Mutating a nanobody against the plasmid stabilization protein ParE

The target was ParE, a plasmid stabilization system protein from Cyclobacteriaceae, and the binder was a nanobody. All structures and effects on binding described here were computed, and none was measured in the laboratory.

Target sequence: MDERVIWTDEAEDQFFNVLDYWKNRTQSYSYPIKIKEELDQRILFILENPLIGKESEIPGVRSLNFLKYFKIIYGIYKGQLVILNFWDMRQDPEGNPFS

Starting nanobody: QVQLQESGGGLVQAGGSLRLSCAASGRTSTLYVMGWFRQAPGKEREFVAAINVRSGSTKYVDSVKGRFTISRDNSKNTVYLEMNSLKPEDTAVYYCGASIFPYRRAGDPDYYVYWGQGTQVTVSS

Residues are numbered sequentially along each chain, without an antibody numbering scheme.

The starting design sat against a mostly helical surface of ParE. In its CDR3 loop, Ile100, Phe101, Pro102, Tyr111 and Val113 covered a patch that included the target's Phe15, Phe16, Leu19, Tyr29 and Ile33, while Tyr32 of CDR1 also met Phe15. The binder's Arg27, Arg54, Arg104 and Asp110 formed salt bridges with the target's Glu37, Glu12, Asp13 and Lys23, respectively. Each variant was compared with the parent sequence, meaning the best design up to that point.

1. Mutating phenylalanine 101 to leucine and arginine 104 to lysine, both in CDR3, gave much lower predicted affinity. Phe101 had lain against the target's Phe16, Leu19, Lys23 and Tyr29, and Arg104 had paired with Asp13. The variant could not be placed reliably, and the effects of the two mutations could not be separated.

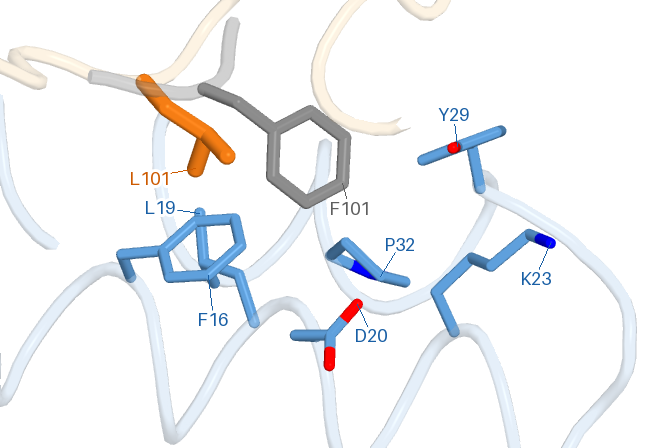
Phenylalanine 101 to leucine near the target's Phe16, Leu19, Lys23 and Tyr29, with the old side chain gray, the new one orange and target residues blue. Each close-up shows one of several predicted models, with close polar atoms joined by dashes; a bond that most other predictions lack is treated as absent in the text.

2. With tyrosine 111 to arginine in CDR3, the nanobody was predicted to bind far more weakly. The tyrosine had rested against the target's Phe16 and Lys23 and hydrogen-bonded to Asp20. No dependable pose emerged, perhaps because arginine removed the ring and brought positive charge near Lys23.

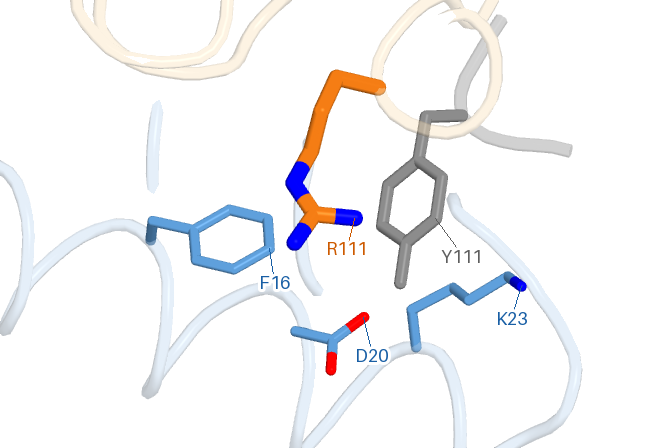
Tyrosine 111 to arginine beside the target's Phe16, Asp20 and Lys23.

3. The variant combining arginine 54 to asparagine in CDR2 with valine 113 to proline in CDR3 was predicted to bind more tightly, and became the parent sequence. Asn54 gave up the salt bridge to the target's Glu12 and only grazed Met1. Pro113 kept contact with Tyr29 but left Ile33, while the binder's Tyr32 gained a hydrogen bond to Lys36. Proline may have stiffened the loop, though neither mutation was tested alone.

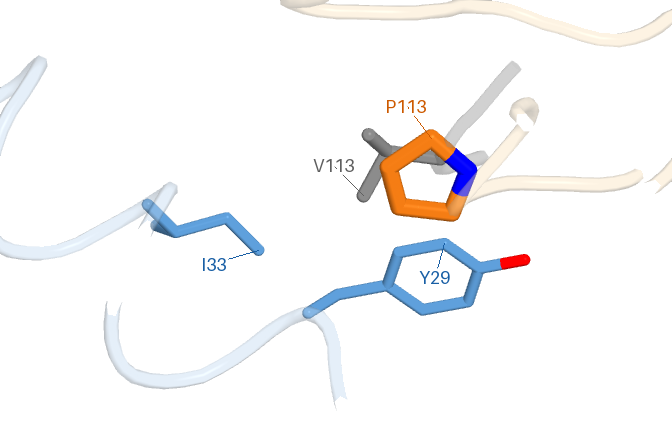
Valine 113 to proline with the target's Tyr29 and Ile33.

4. Predicted affinity fell sharply with tyrosine 32 to proline in CDR1 and tyrosine 114 to histidine in CDR3. Pro32 still met the target's Lys36 but lost the hydrogen bond to it, along with contact with Phe15 and Phe16. His114 scarcely reached Ile33, which the tyrosine had covered. Both mutations shrank side chains lying on hydrophobic surface, so either could have contributed.

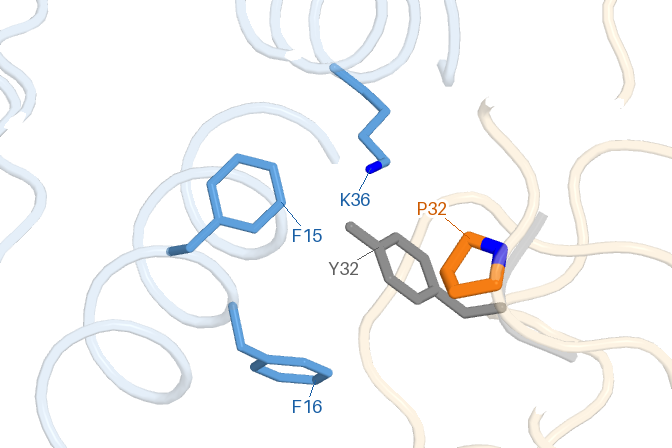
Tyrosine 32 to proline near the target's Phe15, Phe16 and Lys36.

5. A CDR3 variant carrying tyrosine 111 to histidine and proline 113 to tyrosine was predicted to bind much worse. His111 kept the hydrogen bond to the target's Asp20 and met Phe16, but lost Lys23 and Asn24. Tyr113 still touched Tyr29. The nanobody shifted as a whole, suggesting that the altered loop no longer fitted as before.

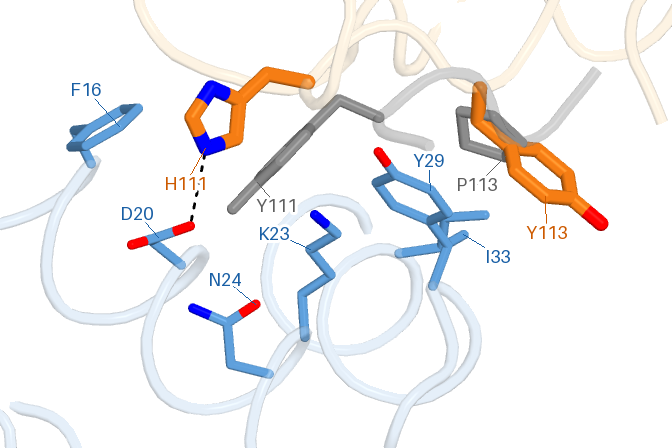
Tyrosine 111 to histidine and proline 113 to tyrosine among the target's Phe16, Asp20, Lys23 and Tyr29.

6. Changing proline 113 to alanine alone lowered predicted affinity greatly. Alanine still touched the target's Tyr29, but the binder's Tyr32 lost Phe16 and its hydrogen bond to Lys36. Proline restricts the backbone and offers more nonpolar surface than alanine, and either property may have mattered.

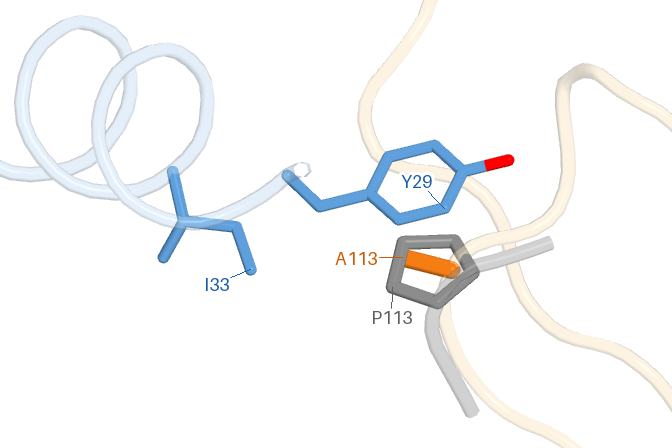
Proline 113 to alanine beside the target's Tyr29 and Ile33.

7. When phenylalanine 101 to methionine was paired with arginine 105 to lysine in CDR3, the design was predicted to bind far more weakly. Met101 kept the target's Leu19 and Tyr29 but traded Lys23 and Pro32 for Phe16 and Asp20. Lys105 lay against Phe16 without the arginine's salt bridge to Asp20, and the binder's Asp110 lost its bridge to Lys23. A flexible chain may have replaced the flat ring poorly, although that mutation was not isolated.

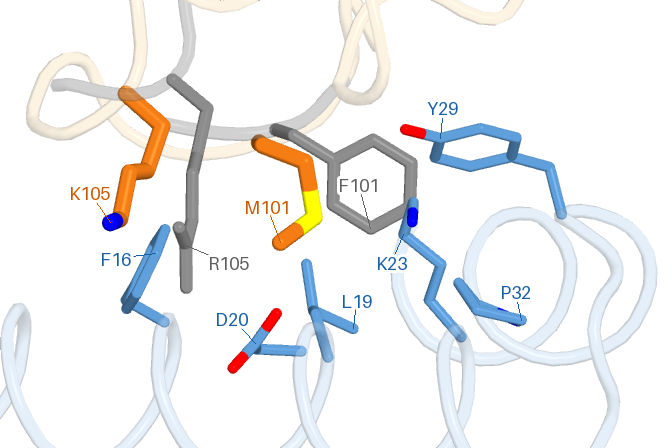
Phenylalanine 101 to methionine and arginine 105 to lysine near the target's Phe16, Leu19, Asp20, Lys23 and Tyr29.

8. On its own, arginine 104 to lysine left predicted affinity about the same, and the parent sequence was kept. Arg104 had hydrogen-bonded to the target's Asn17, whereas lysine made no lasting contact. That bond seemed dispensable, which pointed to Leu101 as the likelier problem in the first variant, although its parent differed.

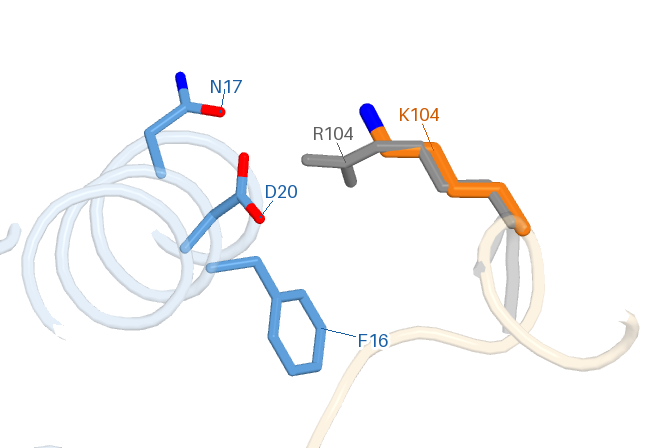
Arginine 104 to lysine near the target's Phe16, Asn17 and Asp20.

9. Predicted affinity was higher with tyrosine 103 to serine in CDR3, and the mutation was carried forward. Neither side chain touched the target consistently, so direct contacts did not explain the gain. Elsewhere, the binder's Tyr32 moved its hydrogen bond from Lys36 to Glu12, and Phe101 regained Phe16. The smaller residue may have let the loop settle differently.

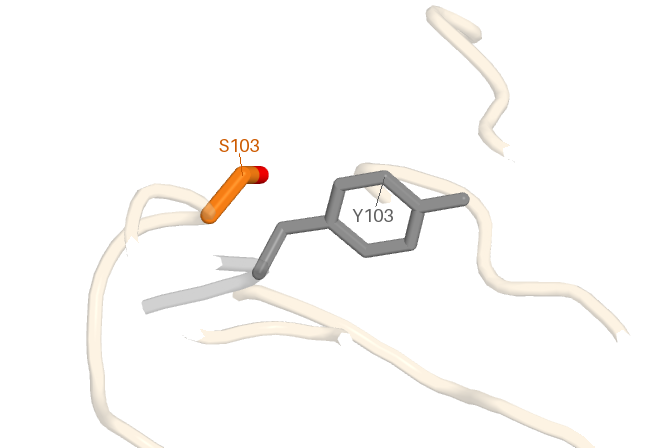
Tyrosine 103 to serine, with no target residue close enough to be drawn.

10. With tyrosine 112 to aspartate in CDR3, the variant was predicted to bind far worse. The tyrosine had only brushed the target's Tyr29, yet no reliable complex was obtained without it. Such slight contact could not account for the loss; the ring may have supported the loop, or the new charge may have disturbed it.

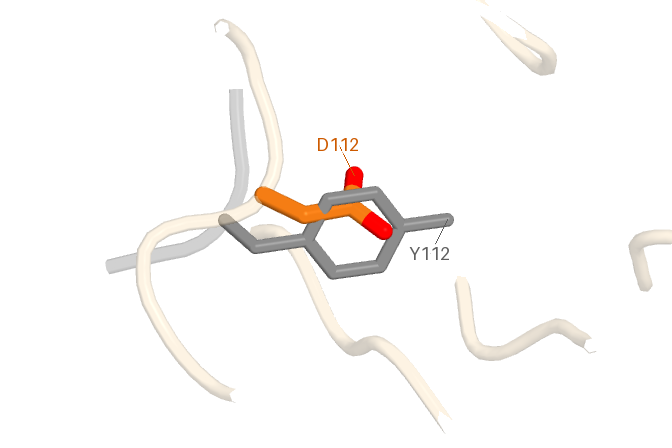
Tyrosine 112 to aspartate, with no target residue near enough to appear.

11. Mutating aspartate 110 to histidine in CDR3 made little difference to predicted affinity and was not kept. The salt bridge to the target's Lys23 disappeared, while a backbone hydrogen bond with Tyr29 remained. The charge pair apparently added little, as is common where water competes for charged groups.

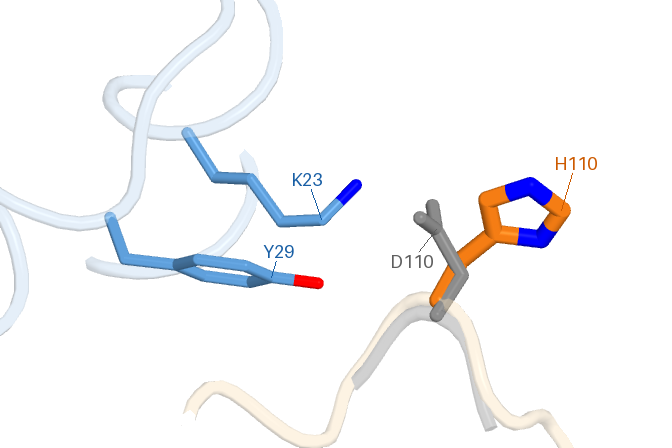
Aspartate 110 to histidine beside the target's Lys23 and Tyr29.

12. Arginine 104 to glycine together with tyrosine 111 to arginine gave much lower predicted affinity. In this parent, Arg104 had contacted the target's Asp13, Phe16 and Asn17, whereas glycine made only a backbone hydrogen bond with Glu12. The pose moved, and Arg111 paired with Asp13, leaving Asp20 and Lys23. As in the second variant, arginine seemed a poor substitute for the tyrosine, even with a salt bridge.

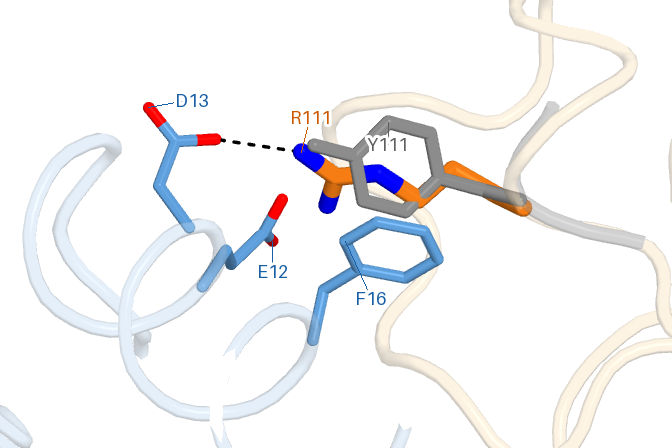
Tyrosine 111 to arginine near the target's Glu12, Asp13 and Phe16, with the old binder laid onto the new pose.

13. The variant with arginine 104 to leucine and proline 113 to glutamate was predicted to bind much more weakly. Leucine kept contact with the target's Phe16 but could not form the polar bonds to Asp13 and Asn17. Glu113 stayed against Tyr29, which the binder's Phe101 no longer reached. Given the alanine result, losing the proline may have been enough.

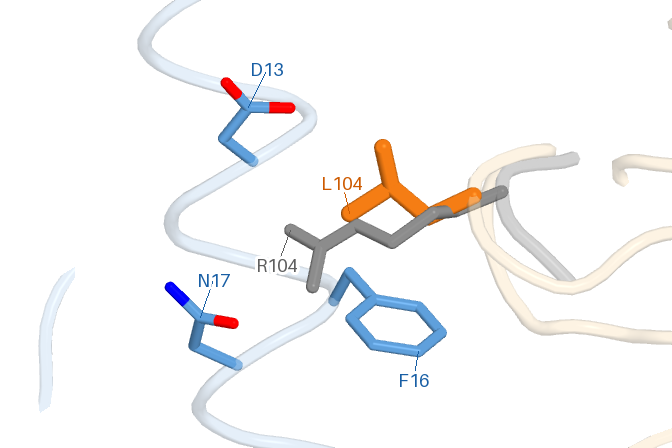
Arginine 104 to leucine with the target's Asp13, Phe16 and Asn17.

14. Predicted affinity dropped steeply with aspartate 110 to phenylalanine. The aspartate had bonded to the target's Lys23 and Tyr29, and the variant found no trustworthy pose. Because histidine had been tolerated without the salt bridge, the larger, nonpolar ring was a likelier cause than the lost charge.

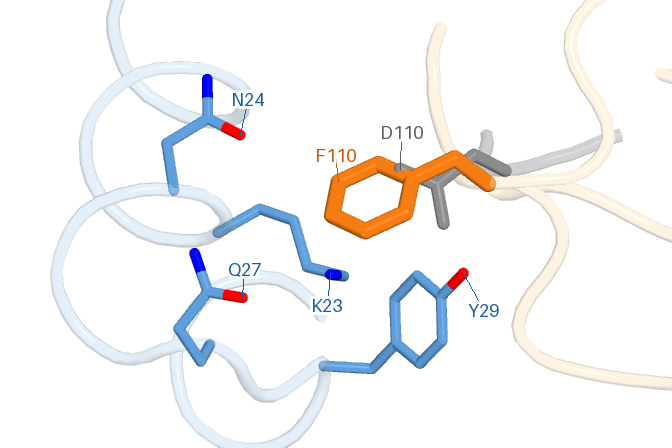
Aspartate 110 to phenylalanine near the target's Lys23, Asn24, Gln27 and Tyr29.

15. With tyrosine 32 to tryptophan in CDR1 and arginine 105 to glycine in CDR3, the nanobody was predicted to bind better, and both mutations were kept. Trp32 lost the hydrogen bond to the target's Glu12 but stayed against Glu12, Phe15 and Lys36 and extended to Met1 and Trp7. Gly105 largely gave up the arginine's contact with Phe16. The broader ring was a plausible source of the gain, but glycine may also have helped.

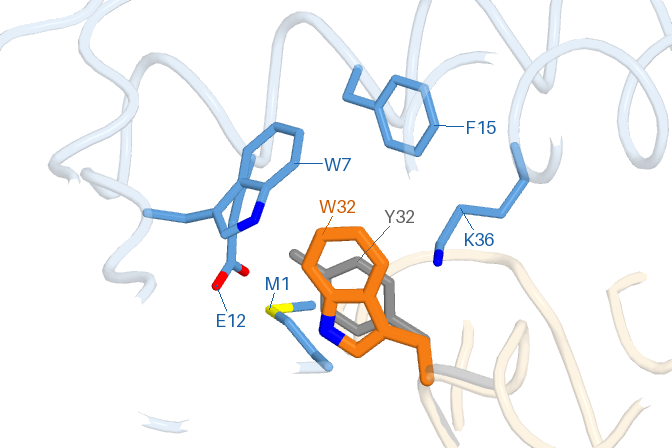
Tyrosine 32 to tryptophan among the target's Met1, Trp7, Glu12, Phe15 and Lys36.

16. For asparagine 54 to serine in CDR2, predicted affinity was essentially unchanged, so the parent sequence stayed. Serine still touched the target's Met1 but lacked the hydrogen bond to its backbone. A bond to a probably mobile chain end may have been worth little.

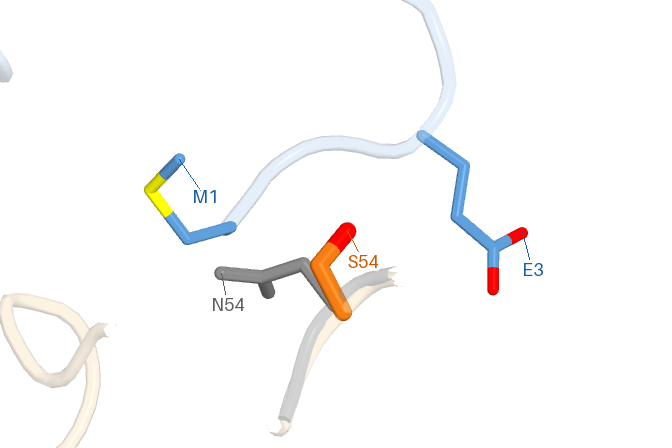
Asparagine 54 to serine near the target's Met1 and Glu3.

17. Changing proline 102 to isoleucine in CDR3 gave far lower predicted affinity. Proline had nestled against the target's Phe15 and Phe16. Isoleucine kept Phe16 but exchanged Phe15 for Glu12, which the binder's Trp32 stopped touching. Proline's compact, rigid shape probably mattered more than hydrophobicity alone.

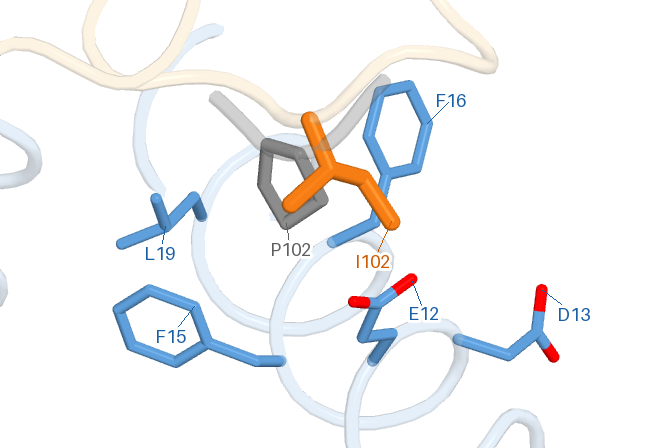
Proline 102 to isoleucine near the target's Glu12, Phe15 and Phe16.

The best design overall was variant 15, which carried Trp32, Asn54, Ser103, Gly105 and Pro113. It was predicted to bind far more tightly than the starting nanobody, with a confidently modelled interface.

Final nanobody: QVQLQESGGGLVQAGGSLRLSCAASGRTSTLWVMGWFRQAPGKEREFVAAINVNSGSTKYVDSVKGRFTISRDNSKNTVYLEMNSLKPEDTAVYYCGASIFPSRGAGDPDYYPYWGQGTQVTVSS

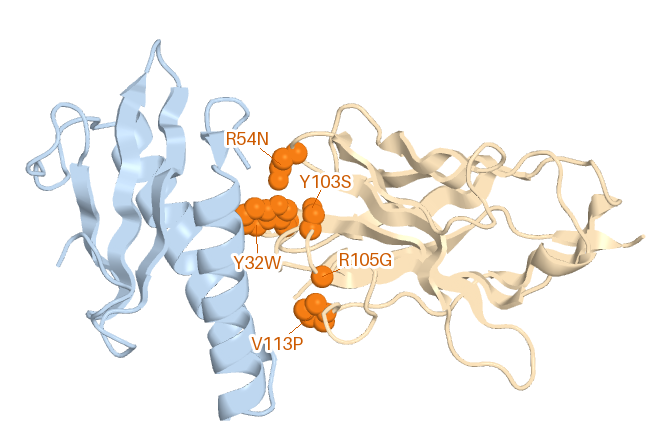
The final complex, with the target pale blue, the binder pale orange and side chains that differ from the start as orange spheres.

Against ParE, the predictions favored ring-shaped side chains over the hydrophobic patch. These were the binder's Trp32 by the target's Trp7 and Phe15, Phe101 by Phe16, Leu19 and Tyr29, and Tyr111 by Phe16, Asp20 and Lys23, with Ile100 and Tyr114 covering Ile33. Proline was preferred at binder positions 102 and 113, as were tyrosine at 112 and serine at 103, despite those last two making little or no contact.

Polar contacts looked more negotiable. The binder tolerated serine at 54, lysine at 104 and histidine at 110, while Arg27's salt bridge to the target's Glu37 was never tested directly. The predictions argued most clearly against arginine at 111, aspartate at 112, phenylalanine at 110 and replacing either proline. Less certainly, since the mutations came in pairs, they also disfavored shrinking the side chain at 32, removing the ring at 101 and removing the positive charge at 104.